# Nanobody design review: a helical site on epoxyqueuosine reductase

The target is a protein from Eubacteriales annotated as epoxyqueuosine reductase, and the sequence used here may represent a single domain.

Target sequence: MDDIMKDAYKIADRYEVILKGNIKINGDVNCLVFAHYCEDTLFYKHLFKVSKDILKVNRKSKNNLKEIKELIKISGYKKVWTKGVFSVYGDLRPLAVEAKLGTWGNNGIIENEEYGSNFLISAIFYK

The binder is a nanobody (VHH) with this starting sequence: QVQLVESGGGLVQAGGTLKLSCAASGSIFSLLTMAWYRQAPGKQRELVASITLSGITRYADSVKGRFTISKDNAENTLYLRMNSLKPEDTAVYYCKAFKTGGGIDYDYWGQGTQVTVSS

The site spans two helical stretches of the target. One presents D3, I4, D7, K10, I11 and R14. The other presents K66, E67, E70, L71, K73, I74 and S75, followed by the loop residue G76. Numbering is sequential along each chain and follows no antibody scheme.

In the starting design, the binder's CDR2 reaches both stretches, while CDR1, CDR3 and framework residue Y37 meet the second. All complexes described here are modeled, and the binding outcomes drawn from them are predictions, not measurements. Each trial is compared with the reference, meaning the best design so far.

## 1. S54A

Changing binder S54 in CDR2 to alanine is predicted to impair binding severely. The serine hydrogen bonds to target E67 through its side chain, and to target R14 and E67 through its backbone. Alanine could in principle keep the backbone bonds, yet the variant has no reliable placement on the target. This suggests that the hydroxyl helps anchor the loop. The starting design remains the reference.

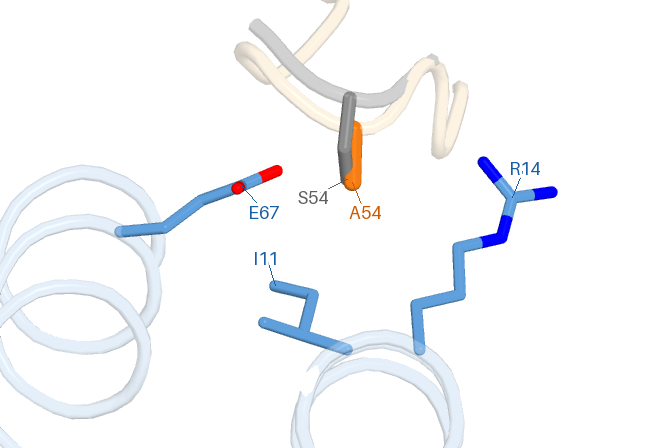
Binder S54A near target I11, R14 and E67, with the old side chain gray, the new one orange and target residues blue. In every panel, a dashed line is a polar contact in that particular model; the discussion ignores those that don't recur across predictions.

## 2. S54D

Aspartate at the same binder position is predicted to be highly damaging. No dependable complex emerges, so there are no new contacts to interpret. Aspartate is polar, but it cannot replace serine as a hydrogen bond donor, and it would bring negative charge toward target E67. Loss of that donor is a plausible cause shared with S54A. S54 stays.

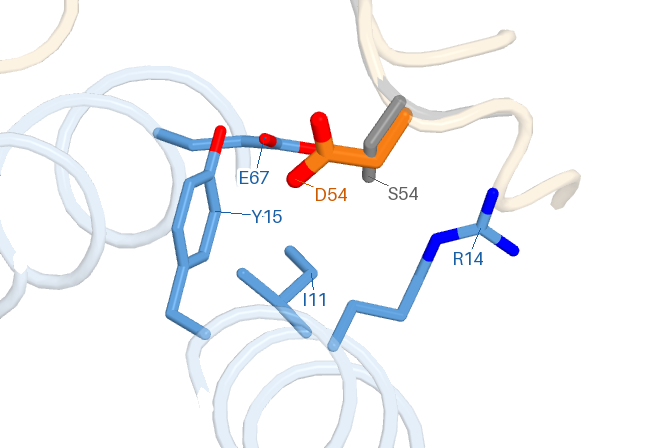
Binder S54D overlaid on the reference pose, with target I11, R14, Y15 and E67.

## 3. L53K

The CDR2 change L53K is predicted to improve binding. Leucine rests against target E67, and lysine keeps that contact while adding a salt bridge to target E70. A long side chain with a positive tip plausibly suits these glutamates better than a purely hydrophobic one.

Elsewhere, binder T33 gains packing against target E70, and binder L47 and R58 reach target M1. Binder R58 and K64 lose their polar links to target D3. L53K is carried forward in the new reference.

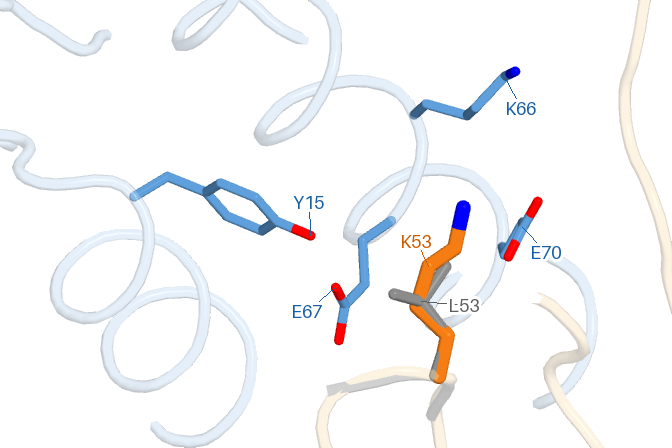
Binder L53K beside target Y15, K66, E67 and E70.

## 4. R58H

Replacing binder R58 in CDR2 with histidine is predicted to leave binding about the same. In the reference, arginine lies against target M1, I4, D7 and L71, forms a salt bridge with D7, and hydrogen bonds to S75 and the backbone of D2. The shorter histidine touches target D3 and D7 and hydrogen bonds to D7.

Among other shifts, binder K64 regains its salt bridge with target D3, while binder S50 loses contact with target I74. The gains and losses may offset each other. The reference keeps R58.

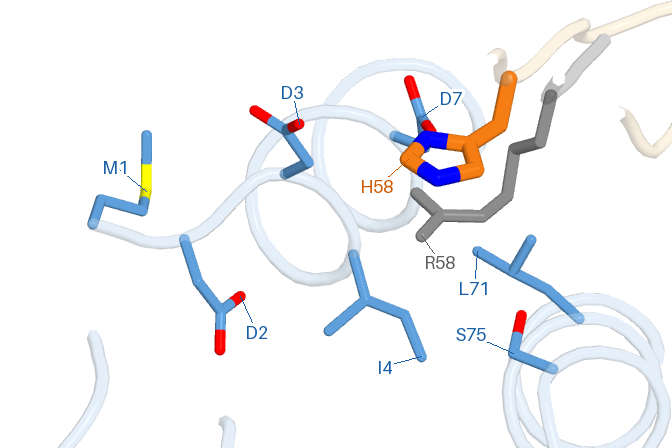
Binder R58H among target M1, D2, D3, I4, D7, L71 and S75.

## 5. S50T

S50T, in the binder's CDR2, is predicted to be tolerated, with no clear benefit. Both serine and threonine sit against target I74, so there appears to be room for the extra methyl group. Binder K96 and F98 also come into contact with target I74, and binder L47 with target S75, while binder R58 loses its bond to the target D2 backbone. The added contacts bring no predicted advantage, and the change is not kept.

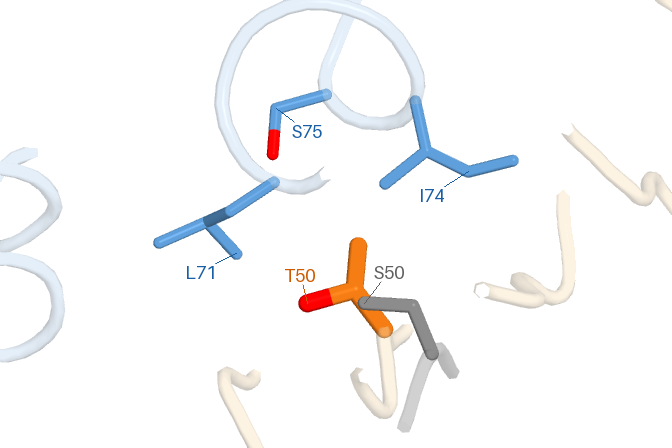
Binder S50T next to target L71, I74 and S75.

## 6. Y59F

Predicted binding is essentially unchanged by Y59F in CDR2. The binder's tyrosine only grazes target M1, and phenylalanine makes no consistent contact with the target. Binder T100 loses some packing against target E70, without apparent cost. A position at the margin of the interface probably has little use for the tyrosine hydroxyl. The reference stays as it is.

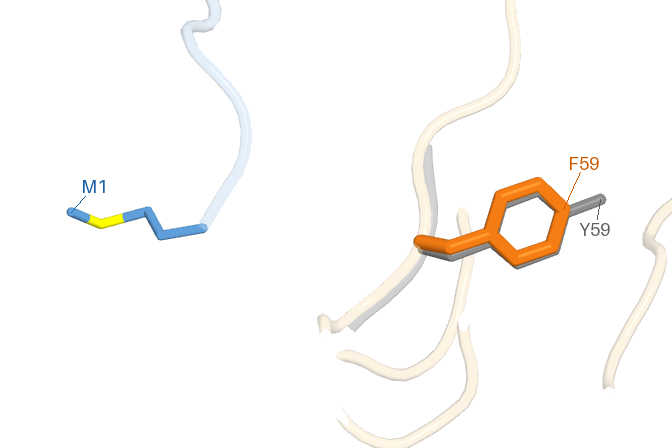
Binder Y59F shown with target M1.

## 7. D105G

Changing binder D105 in CDR3 to glycine is predicted to impair binding greatly. The aspartate lies against target K73 and forms a salt bridge with it, whereas the glycine variant cannot be placed with confidence. Losing the charge pair is a likely contributor, and glycine may also make the loop more flexible. D105 is retained.

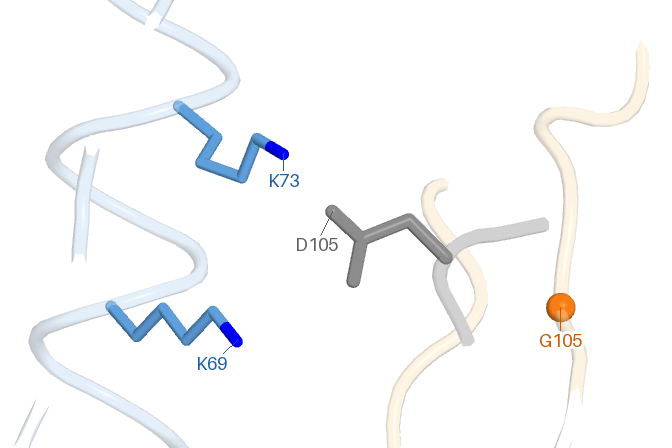
Binder D105G overlaid on the reference pose, with target K69 and K73.

## 8. F98H

Histidine in place of binder F98 in CDR3 is predicted to be roughly neutral. Either ring lies against target E70 and K73, so the more polar one seems to fill the same role. Around it, binder K96 gains contact with target I74 as binder S50 loses it, and binder I56 no longer touches target D7. These and other rearrangements yield no clear advantage, so the change is set aside.

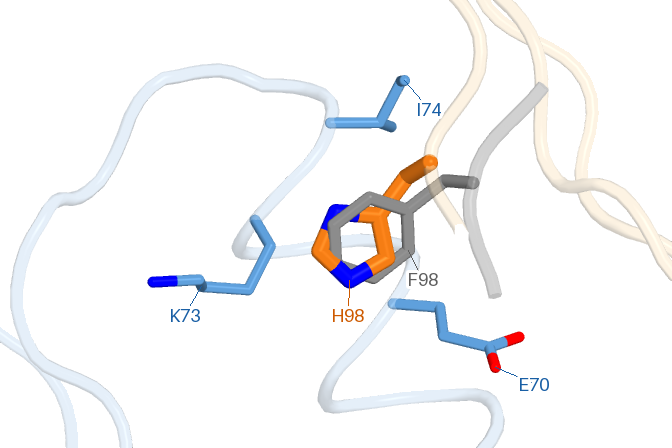
Binder F98H beside target E70, K73 and I74.

## 9. D105Y

The CDR3 change D105Y is predicted to be damaging, though less so than D105G. Tyrosine keeps contact with target K73 and adds packing and a hydrogen bond to target K69, but it cannot form the salt bridge. Binder T100 also loses its backbone hydrogen bond to target E70.

Both replacements of D105 remove its negative charge, which suggests that the charge matters and that tyrosine's contacts only partly compensate. The reference keeps aspartate.

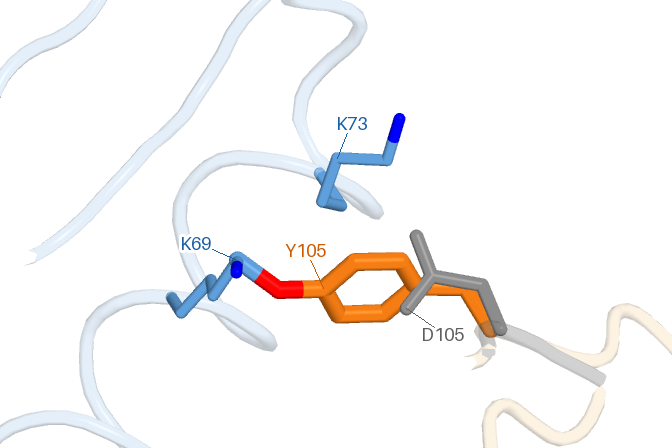
Binder D105Y next to target K69 and K73.

## 10. T52K

Lysine at binder T52 in CDR2 is predicted to impair binding sharply. Threonine hydrogen bonds to target E67 and fits against E67 and L71. The lysine variant gives no trustworthy bound arrangement. Although a positive charge near a glutamate looks attractive, this position probably lacks room for a long side chain and relies on the short reach of the hydroxyl. T52 stays.

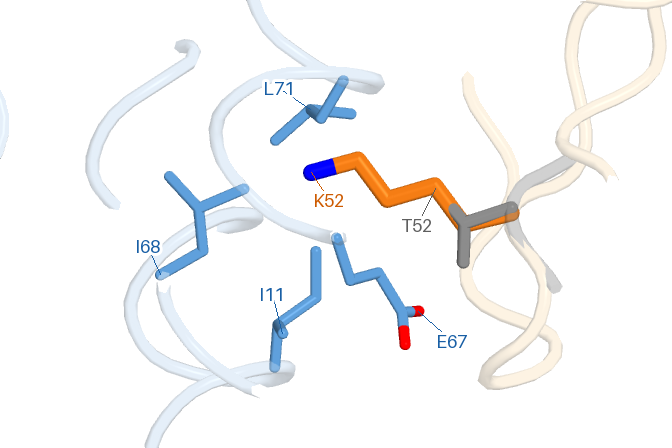
Binder T52K overlaid on the reference pose, with target I11, E67, I68 and L71.

## 11. T100S

T100S in CDR3 is predicted to be tolerated, leaving binding about level. The binder's threonine rests on target E70 and hydrogen bonds to it through both backbone and side chain. Serine only brushes target K66 and E70, while binder L47 gains contact with target S75 and binder S50 loses it with target I74. The threonine's bonds therefore seem dispensable in this setting. The change is not carried forward.

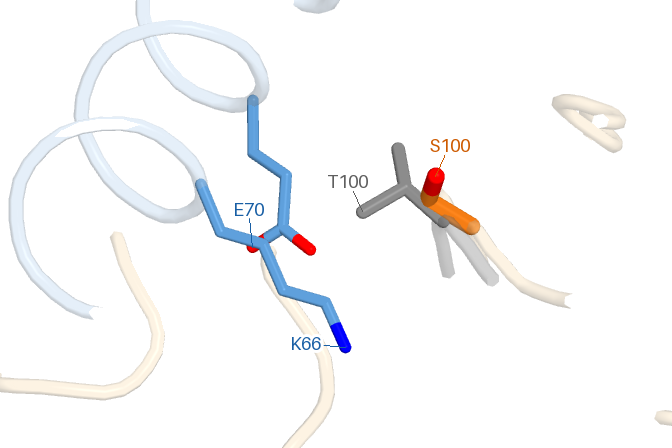
Binder T100S near target K66 and E70.

## 12. F98L

Replacing binder F98 in CDR3 with leucine is predicted to be advantageous. Leucine touches target E70 and K73 just as phenylalanine does. Binder L47 gains contact with target S75 and binder K96 with target I74, while binder T100 loses its backbone bond to target E70.

A smaller aliphatic side chain may fit this helix better. However, the same added contacts appear with S50T and F98H without benefit, so contacts alone do not explain the result. The reference becomes L53K+F98L.

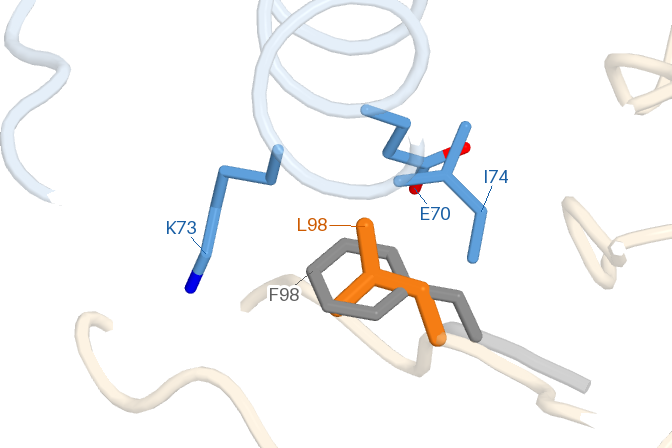
Binder F98L beside target E70, K73 and I74.

## 13. K53D

Reversing the charge in CDR2 with K53D is predicted to be severely damaging. In the current reference, binder K53 lies against target E67 and near the like-charged target K66, and its earlier salt bridge to target E70 is not evident. The aspartate variant has no reliable bound position.

Since leucine is workable here and lysine is favored, repulsion between aspartate and target E67 and E70 is a reasonable inference. The local acidity may matter more than any particular salt bridge. K53 is retained.

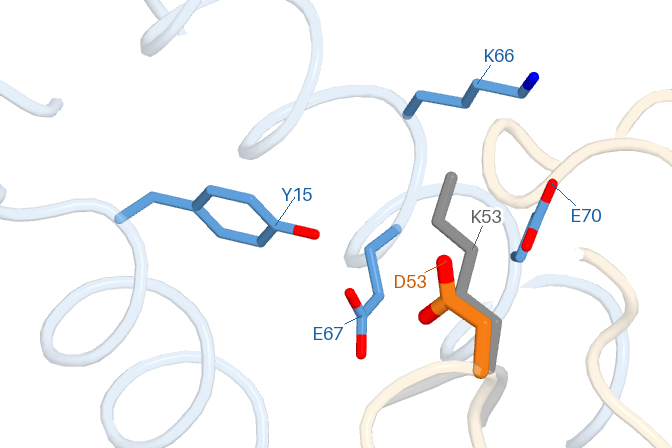
Binder K53D overlaid on the reference pose, with target Y15, K66, E67 and E70.

## 14. T33V

T33V, in the binder's CDR1, is predicted to impair binding heavily. Threonine hydrogen bonds to target E70 and packs against E70 and I74. With valine, the modeled complex is too uncertain to assign contacts. Valine has nearly the same shape but carries a methyl in place of the hydroxyl, which points to the hydrogen bond as the important feature. The reference is unchanged.

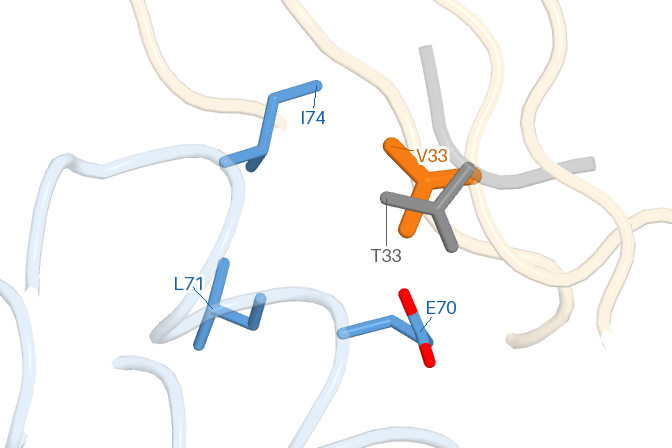
Binder T33V next to target E70, L71 and I74.

## 15. R58H

Made on the L53K+F98L reference, the CDR2 change R58H is predicted to improve binding. Arginine contacts target M1, I4, D7 and L71, with a salt bridge to D7 and a hydrogen bond to S75. Histidine sits against target D3, I4 and D7 and hydrogen bonds to D7, while binder S50 takes over the bond to target S75. Binder L98 loses contact with target K73, and binder D105 loses a salt bridge to target K69.

The same change is neutral in trial 4, where the only sequence difference is phenylalanine at position 98. Leucine there may let the binder settle differently, so that histidine reaches target I4 and target S75 keeps a hydrogen bond partner. R58H joins the reference.

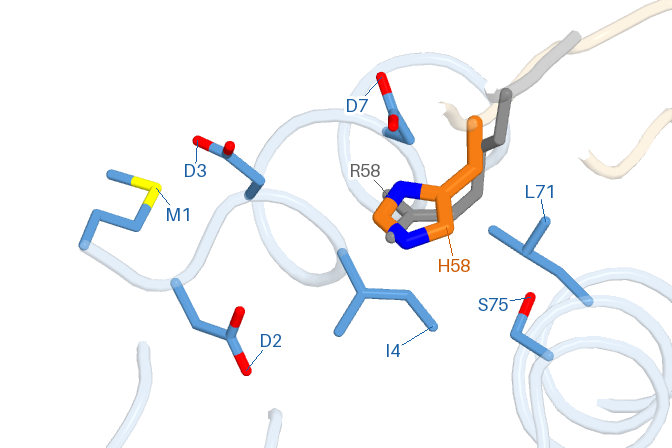
Binder R58H with target M1, D2, D3, I4, D7, L71 and S75.

## 16. I56T

Threonine at binder I56 in CDR2 is predicted to be strongly damaging. Isoleucine nestles among target D7, K10, I11 and R14, where I11 and the carbon portions of the charged side chains can offer a nonpolar surface. The variant yields no convincing complex. Threonine is smaller and more polar, so it probably covers that surface poorly. I56 stays.

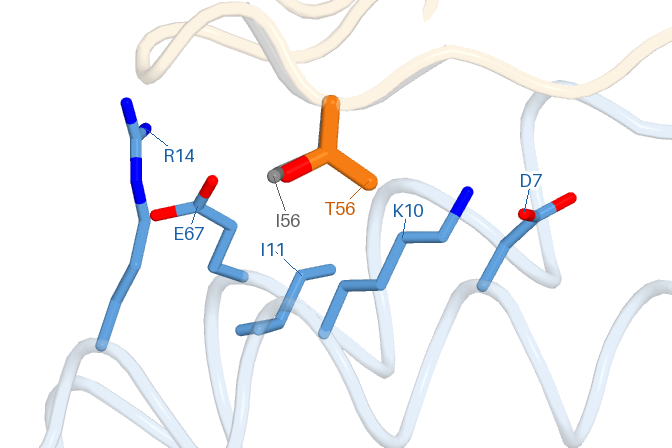
Binder I56T overlaid on the reference pose, with target D7, K10, I11, R14 and E67.

## The resulting design

The best design is L53K+R58H+F98L. It is predicted to bind far better than the starting nanobody, and its interface is modeled with confidence.

Final sequence: QVQLVESGGGLVQAGGTLKLSCAASGSIFSLLTMAWYRQAPGKQRELVASITKSGITHYADSVKGRFTISKDNAENTLYLRMNSLKPEDTAVYYCKALKTGGGIDYDYWGQGTQVTVSS

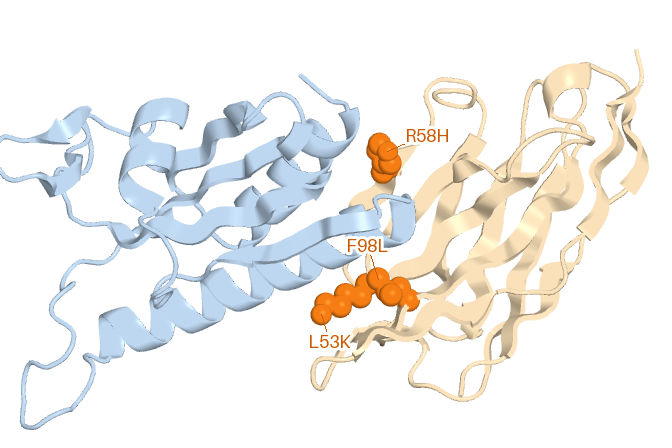
The whole final complex, with the target pale blue, the binder pale orange and the side chains changed by L53K+R58H+F98L as orange spheres.

## What this target wants from a binder

The predictions favor small hydroxyl side chains facing the target's glutamates: binder T33 at target E70, and binder T52 and S54 at target E67. They also favor hydrophobic bulk at binder I56, against the patch around target I11, and a negative charge at binder D105, paired with target K73. These positions appear to carry the interface. Binder A35 and Y37 contact target I74 in both the starting and final designs, but their importance is untested.

Around this core, the predicted preferences are lysine at binder position 53, leucine at 98 and, with that leucine present, histidine at 58. A neutral change can thus merit another trial once the reference has moved on. Binder positions 50, 59 and 100 accept the conservative changes tried, with little predicted effect.

The predictions argue against removing the hydroxyls at binder positions 33 and 54, placing aspartate at 53 or 54, putting a long charged side chain at 52, making 56 smaller and polar, or giving up the charge at 105.